Antibody Fv designs against a HigA antitoxin

Target, a HigA family addiction module antitoxin from Desulfovibrionaceae (possibly one domain of it): MDLFQEHPGIELRNIIKQKDMNISEFARMIDVSPSRINEIVHAKRSITLDTAIRLAKALNTTTKYWMEKQVDYDIAQLHS

Starting antibody Fv: VH: EVQLVESGPGLVQPSQSLSITCTVSGFSETGYTIHWVRQSPGKGLEWLGVIGYAGQTAYNAAFISRLSITKDNSKSQVFFKMNSLQPNDTAVYYCDRKYYNAPGKYYWGQGTLVTVSA VL: DVLMTQSPLSLPVSLGDQASISCRSSQTLNDSYGYRALEWYLQKPGQSPKLLIYKVSNRAYGVPDRFSGSGSGTDFTLKISRVEAEDLGVYYCFQRTRSSGTFGGGTKLEIK

Residues are numbered sequentially along each chain, not by an antibody scheme. Every structure and binding outcome described here was computed, not measured.

The site combined the target's N-terminal loop with neighbouring helices. At the start, target Phe4 lay against heavy-chain His35, Trp47 and Tyr100 and light-chain Phe94 and Arg96, while target Glu6 formed a salt bridge with heavy-chain Arg97. The heavy chain also reached target Ile10, Arg13 and Asn14, and the light chain met target Asp72, Ile75 and His79.

1. Light-chain Arg98→Ile, in CDR-L3, made predicted binding weaker. The arginine had rested against target Asp2 and His79 and hydrogen-bonded to the backbone of target Leu3 and His79. Isoleucine has no side-chain hydrogen-bond donor, which may have mattered, but its pose was too uncertain to interpret. The starting sequence remained the working design.

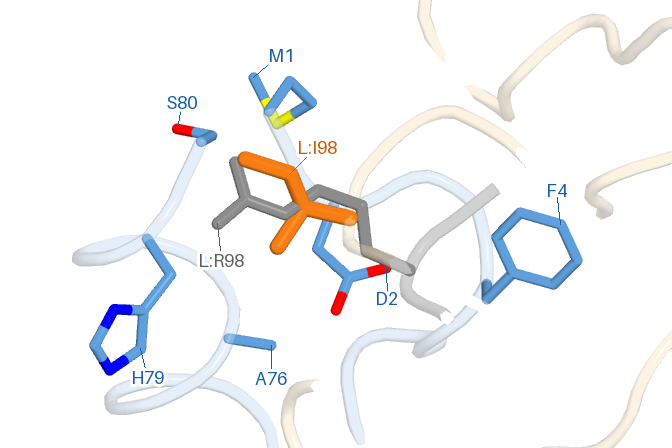
Light-chain Arg98→Ile near target Asp2 and His79, with the old side chain gray, the new one orange and target residues blue. The close-ups each come from a single predicted structure, whose polar contacts are dashed; a bond that most other predictions lack is treated as absent in the text.

2. Light-chain Ser100→Lys, also in CDR-L3, left computed binding about level. Both side chains only grazed target Phe4, and light-chain Arg98 lost its packing against target His79. The change was set aside.

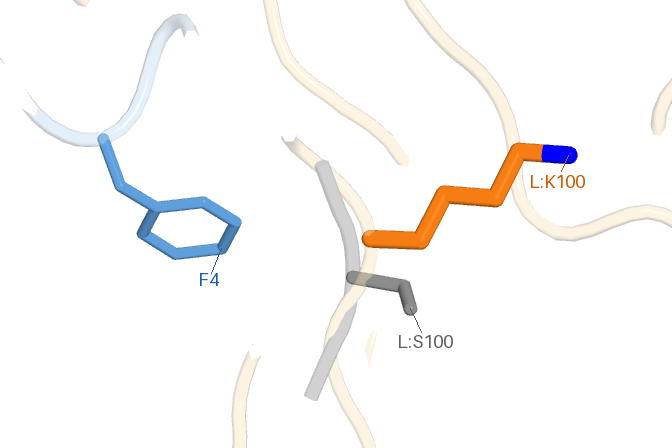
Light-chain Ser100→Lys beside target Phe4.

3. With light-chain Ala37→Tyr, in CDR-L1, predicted binding was stronger. Alanine had made no consistent contact, whereas tyrosine just reached target Gln5. Light-chain Tyr33 gained packing on target Leu78, although light-chain Tyr35 and Arg98 lost contacts with target His79. The benefit may have come from the longer reach or from a resettling of the loop. This became the working design.

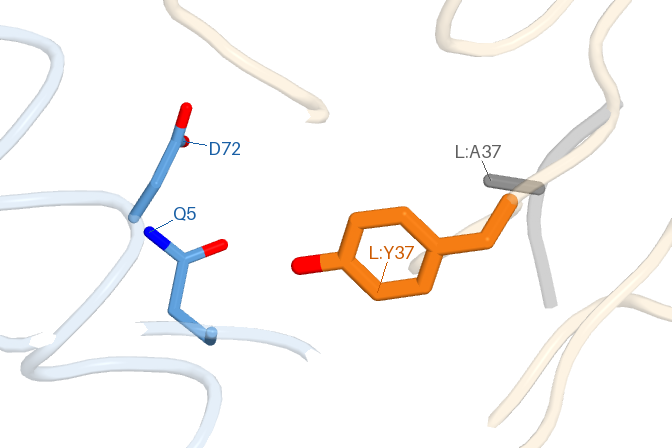
Light-chain Ala37→Tyr with target Gln5 and Asp72.

4. Heavy-chain Pro103→Tyr, in CDR-H3, sent computed binding up. Proline had no stable partner in the working design, but tyrosine lay against target Ile15 and Thr61 and hydrogen-bonded to the backbone of target Leu59. A ring tipped with a hydroxyl seemed well suited to this partly nonpolar patch. Heavy-chain Arg97 also gained a salt bridge to target Glu11, and heavy-chain Tyr99 engaged target Tyr65 and Lys69. The change was carried forward.

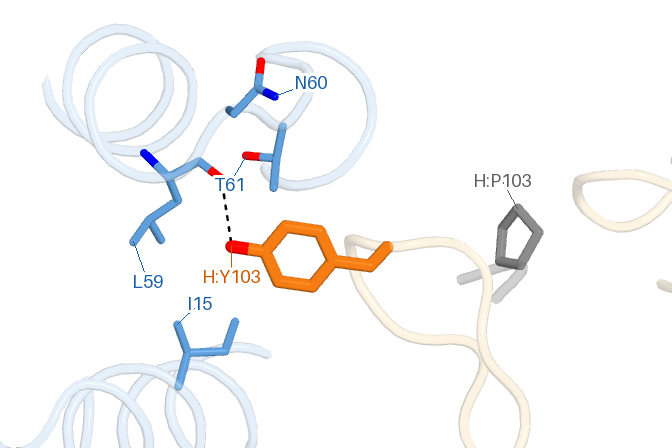
Heavy-chain Pro103→Tyr near target Ile15, Leu59 and Thr61, with the old binder laid onto the new pose.

5. After light-chain Arg96→Lys, in CDR-L3, the antibody was about as likely to bind, by the model. Lysine preserved the packing on target Phe4 but not the salt bridge to target Asp2, suggesting that this bridge contributed little. Arginine stayed.

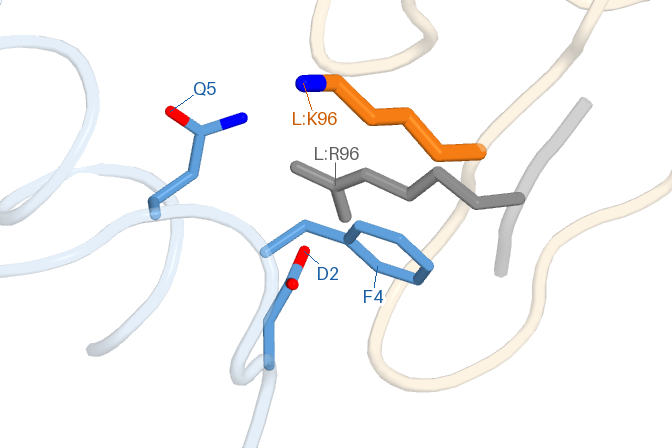
Light-chain Arg96→Lys with target Asp2, Phe4 and Gln5.

6. Heavy-chain Lys98→Met, in CDR-H3, together with light-chain Ser100→Lys, made predicted binding stronger. The heavy-chain lysine had packed against target Phe4, whereas both new residues only brushed it, so the direct contacts did not explain the gain. Elsewhere, light-chain Tyr37 gained packing and a hydrogen bond with target Asp72, and heavy-chain Ser28 gained a hydrogen bond to target Arg13. The light-chain change had been neutral in design 2, which hinted at a role for methionine, but the background had since changed. Both entered the working design.

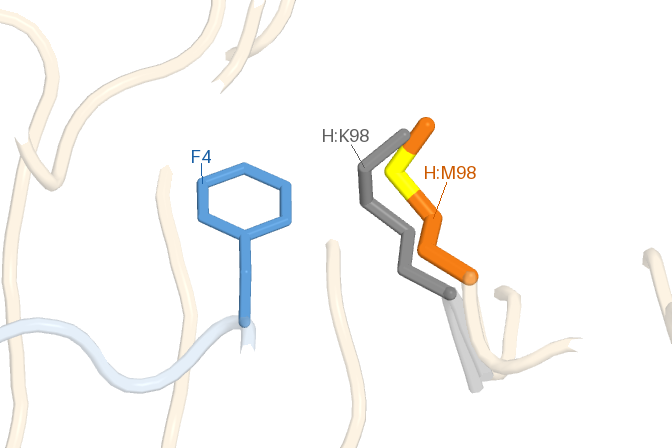
Heavy-chain Lys98→Met beside target Phe4.

7. Heavy-chain Phe27→Leu, in CDR-H1, made no real difference to predicted binding. Leucine sat against target Asn14 as phenylalanine had, so an aromatic ring appeared unnecessary there. The working design kept phenylalanine.

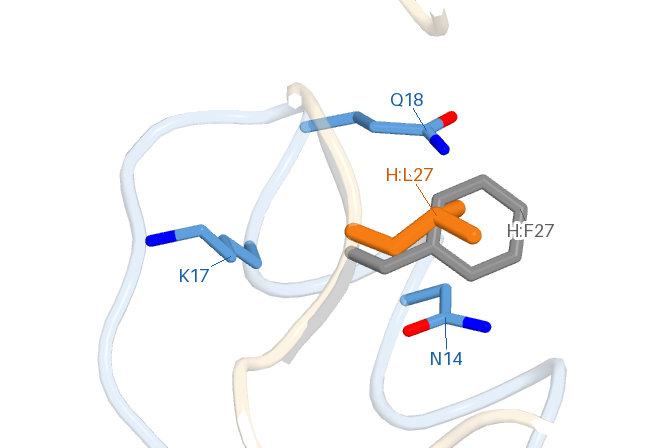
Heavy-chain Phe27→Leu near target Asn14, Lys17 and Gln18.

8. When heavy-chain Arg97→Leu in CDR-H3 was paired with light-chain Asp31→Ser in CDR-L1, computed binding went down. The arginine's salt bridges to target Glu6 and Glu11 disappeared, as did the aspartate's contact with target His79. Removing a positive charge between acidic side chains was a plausible cause, though the changes were not tested separately. Neither was kept.

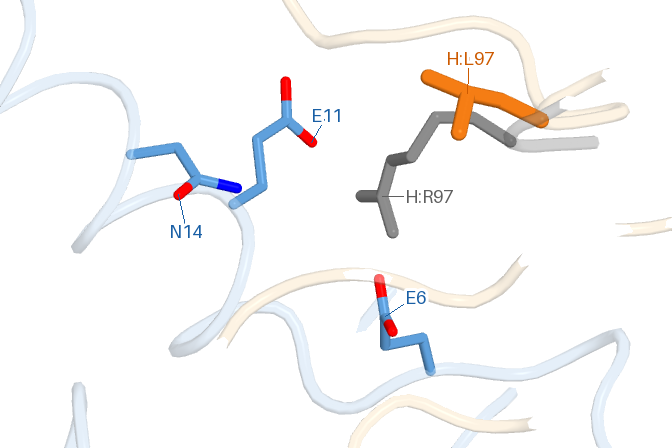
Heavy-chain Arg97→Leu with target Glu6, Glu11 and Asn14.

9. Heavy-chain Phe27→Thr and heavy-chain Val50→Ile, the latter in CDR-H2, gave a design less likely to bind, by the model. The small threonine only skimmed target Asn14 and Lys17, and its neighbours lost hydrogen bonds to target Gln18 and Arg13, although the loop formed other contacts. Isoleucine retained valine's contact with target Leu3 and added target Phe4. Either a shifted loop or crowding near that phenylalanine could have been responsible. Both changes were dropped.

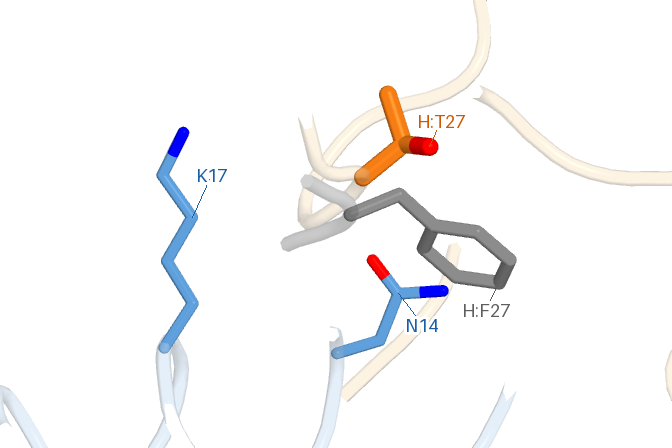
Heavy-chain Phe27→Thr near target Asn14 and Lys17.

10. Heavy-chain Phe27→Tyr with light-chain Tyr37→His left predicted binding much as it was. The new tyrosine traded packing on target Asn14 for a backbone hydrogen bond with target Lys17. Histidine gave up target Asp72 but hydrogen-bonded to target Gln5. Gains and losses may have balanced, and the working design stood.

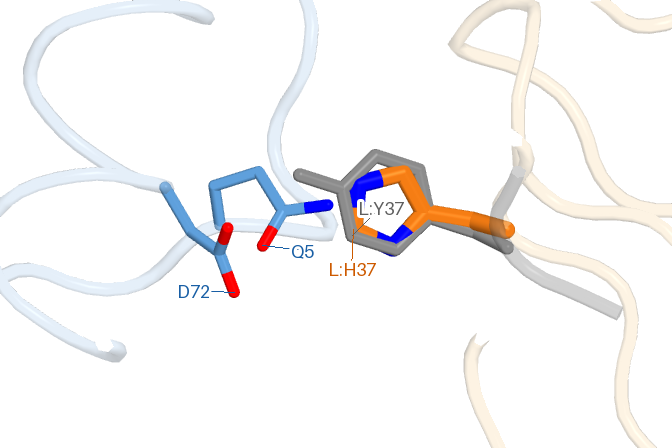
Light-chain Tyr37→His with target Gln5 and Asp72.

11. With heavy-chain Thr30→Ser, in CDR-H1, computed binding held steady. Threonine had lightly touched target Arg13 and His42, while serine packed against that arginine and hydrogen-bonded to it. The closer contact brought no evident advantage, and serine was not adopted.

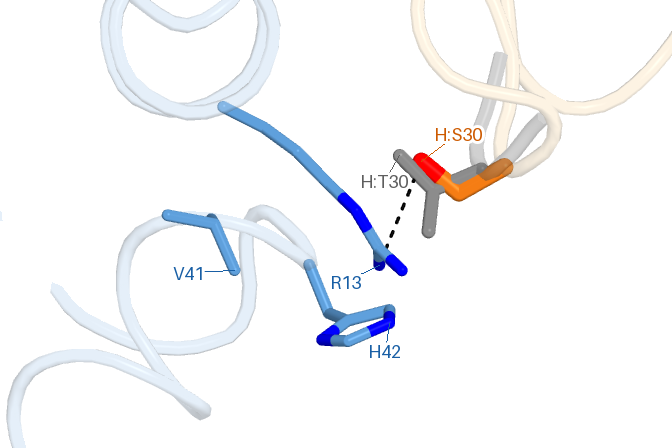
Heavy-chain Thr30→Ser near target Arg13 and His42.

12. Heavy-chain Met98→Glu and heavy-chain Tyr103→Lys made predicted binding far weaker. Neither new residue held a contact, so the light touch on target Phe4 went, along with the tyrosine's hold on target Ile15, Leu59 and Thr61. Losing that patch may have been costly, as may adding a negative charge to a loop facing target Glu6 and Glu11. The pair was discarded.

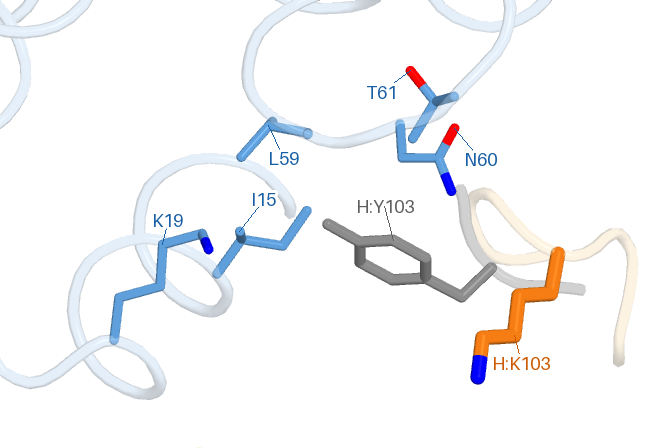
Heavy-chain Tyr103→Lys with target Ile15, Lys19, Leu59 and Thr61.

13. Light-chain Tyr37→Asp left the antibody about equally likely to bind, by the model. Aspartate lost the contacts with target Asp72 and replaced packing on target Gln5 with a hydrogen bond. Tyrosine, histidine and aspartate all reached that glutamine while alanine did not, so this contact may have mattered more than the ring. Tyrosine was retained.

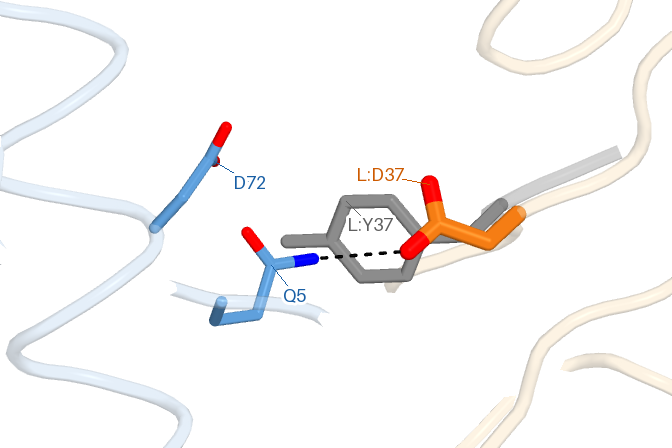
Light-chain Tyr37→Asp beside target Gln5 and Asp72.

14. Light-chain Thr97→His and light-chain Ser99→Lys, both in CDR-L3, left computed binding essentially unchanged. Histidine brushed target Asp2 where threonine had no lasting contact, and lysine added target Met1 to serine's contact with target Asp2. Chain ends are often mobile, which could explain why extra contact there earned nothing. Neither change was taken up.

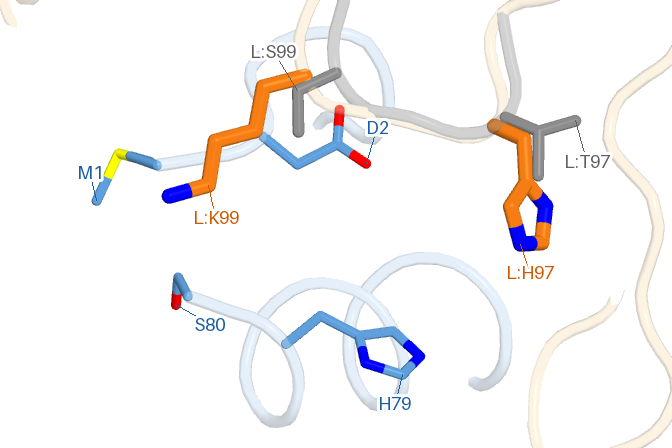
Light-chain Ser99→Lys and Thr97→His with target Met1, Asp2 and His79.

15. With heavy-chain Ser28→Gln in CDR-H1 and heavy-chain Gln56→Trp in CDR-H2, the design was far less likely to bind, by the model. Serine had hydrogen-bonded to target Arg13 and, through backbone, to target Asn14, but the longer glutamine lay against target Lys17 instead. Tryptophan kept the contacts with target Met1 and Leu3, while heavy-chain Tyr53 lost target Glu6 and Ala43. Added bulk at either position may have displaced the heavy chain, and both changes were rejected.

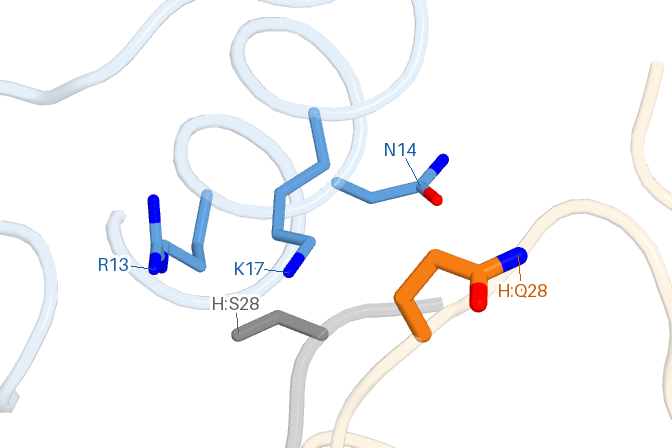
Heavy-chain Ser28→Gln near target Arg13, Asn14 and Lys17.

16. Heavy-chain Asn101→Trp and heavy-chain Tyr103→Val, both in CDR-H3, drove computed binding sharply down. Tryptophan lay against target Glu11 and Asn14 but lacked asparagine's hydrogen bond to the glutamate. Valine lost target Ile15 and Leu59 and scarcely reached target Thr61, and heavy-chain Ala102 lost packing on target Thr61 and Trp66. The loop tip apparently fitted less well, though neither change could be blamed alone. Neither was carried forward.

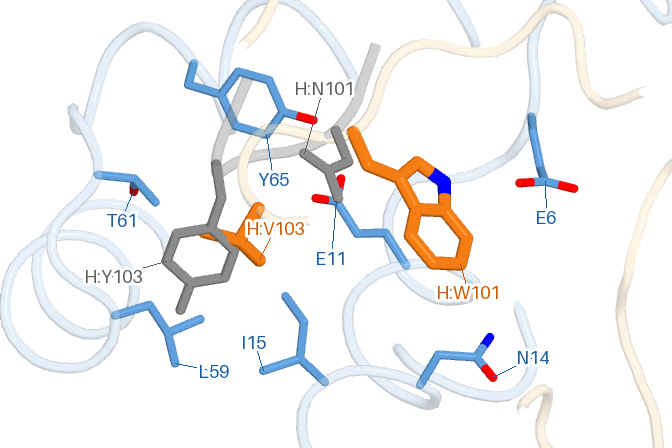
Heavy-chain Tyr103→Val and Asn101→Trp with target Glu11, Asn14, Ile15, Leu59 and Thr61.

17. After heavy-chain Gln56→Glu, predicted binding was about the same. The similarly shaped glutamate met target Met1 and Leu3 just as glutamine had, so the position seemed to tolerate a negative charge. Glutamine remained.

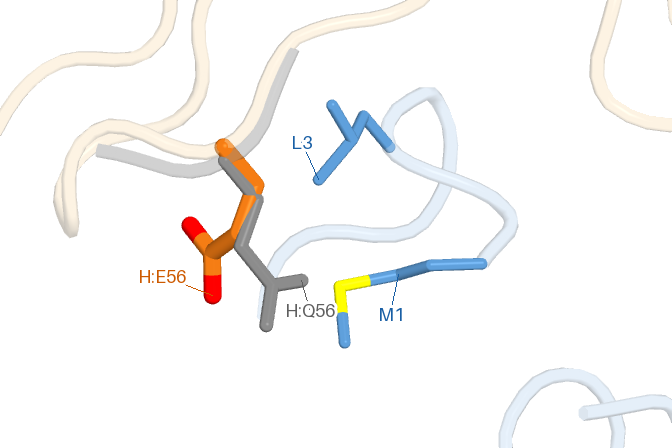
Heavy-chain Gln56→Glu beside target Met1 and Leu3.

18. Heavy-chain Tyr53→Lys, in CDR-H2, weakened predicted binding. Tyrosine had covered target Glu6, Ile10 and Ala43, whereas lysine merely grazed target His42, and CDR-H1 lost hydrogen bonds to target Arg13 and Gln18. A flexible, charged side chain was probably a poor substitute for a ring on this largely nonpolar patch. Tyrosine was kept.

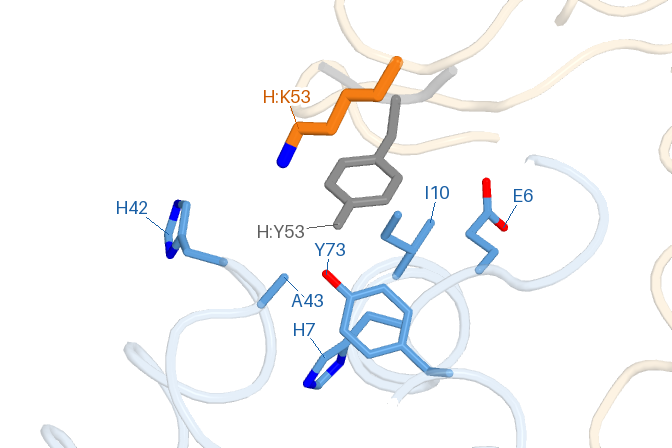
Heavy-chain Tyr53→Lys with target Glu6, Ile10, His42 and Ala43.

The best overall was design 6, which carried heavy-chain Lys98→Met and Pro103→Tyr with light-chain Ala37→Tyr and Ser100→Lys. Its predicted binding was far stronger than that of the starting antibody, and its interface was modelled with confidence.

Final sequence: VH: EVQLVESGPGLVQPSQSLSITCTVSGFSETGYTIHWVRQSPGKGLEWLGVIGYAGQTAYNAAFISRLSITKDNSKSQVFFKMNSLQPNDTAVYYCDRMYYNAYGKYYWGQGTLVTVSA VL: DVLMTQSPLSLPVSLGDQASISCRSSQTLNDSYGYRYLEWYLQKPGQSPKLLIYKVSNRAYGVPDRFSGSGSGTDFTLKISRVEAEDLGVYYCFQRTRSKGTFGGGTKLEIK

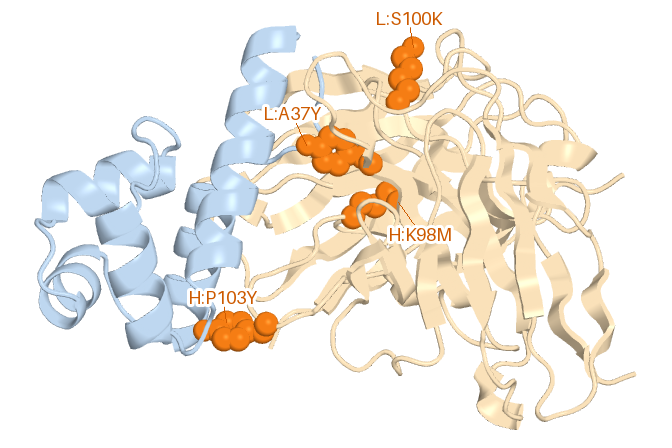
The whole final complex, with the target pale blue, the binder pale orange and side chains that differ from the start as orange spheres.

The predictions favored a binder that surrounded target Phe4 with heavy-chain His35 and Trp47 and light-chain Phe94, plus arginine or lysine at light-chain 96. In CDR-H3 they favored tyrosine at heavy-chain 103 to reach target Ile15, Leu59 and Thr61, and in CDR-H2 a ring at heavy-chain 53 over target Ile10 and Ala43. Light-chain 37 seemed to need a side chain long enough to reach target Gln5. Less certainly, because the evidence came from paired changes, they favored a positive charge at heavy-chain 97 for target Glu6 and Glu11, compact hydrogen-bonding residues at heavy-chain 28 and 101, methionine at heavy-chain 98, and a sizeable hydrophobic or aromatic residue at heavy-chain 27.

They disfavored designs that replaced heavy-chain Tyr53 with lysine or heavy-chain Tyr103 with lysine or valine, removed the charge at heavy-chain 97, or enlarged those compact polar residues. Extra contacts with target Met1 and Asp2 brought no predicted gain.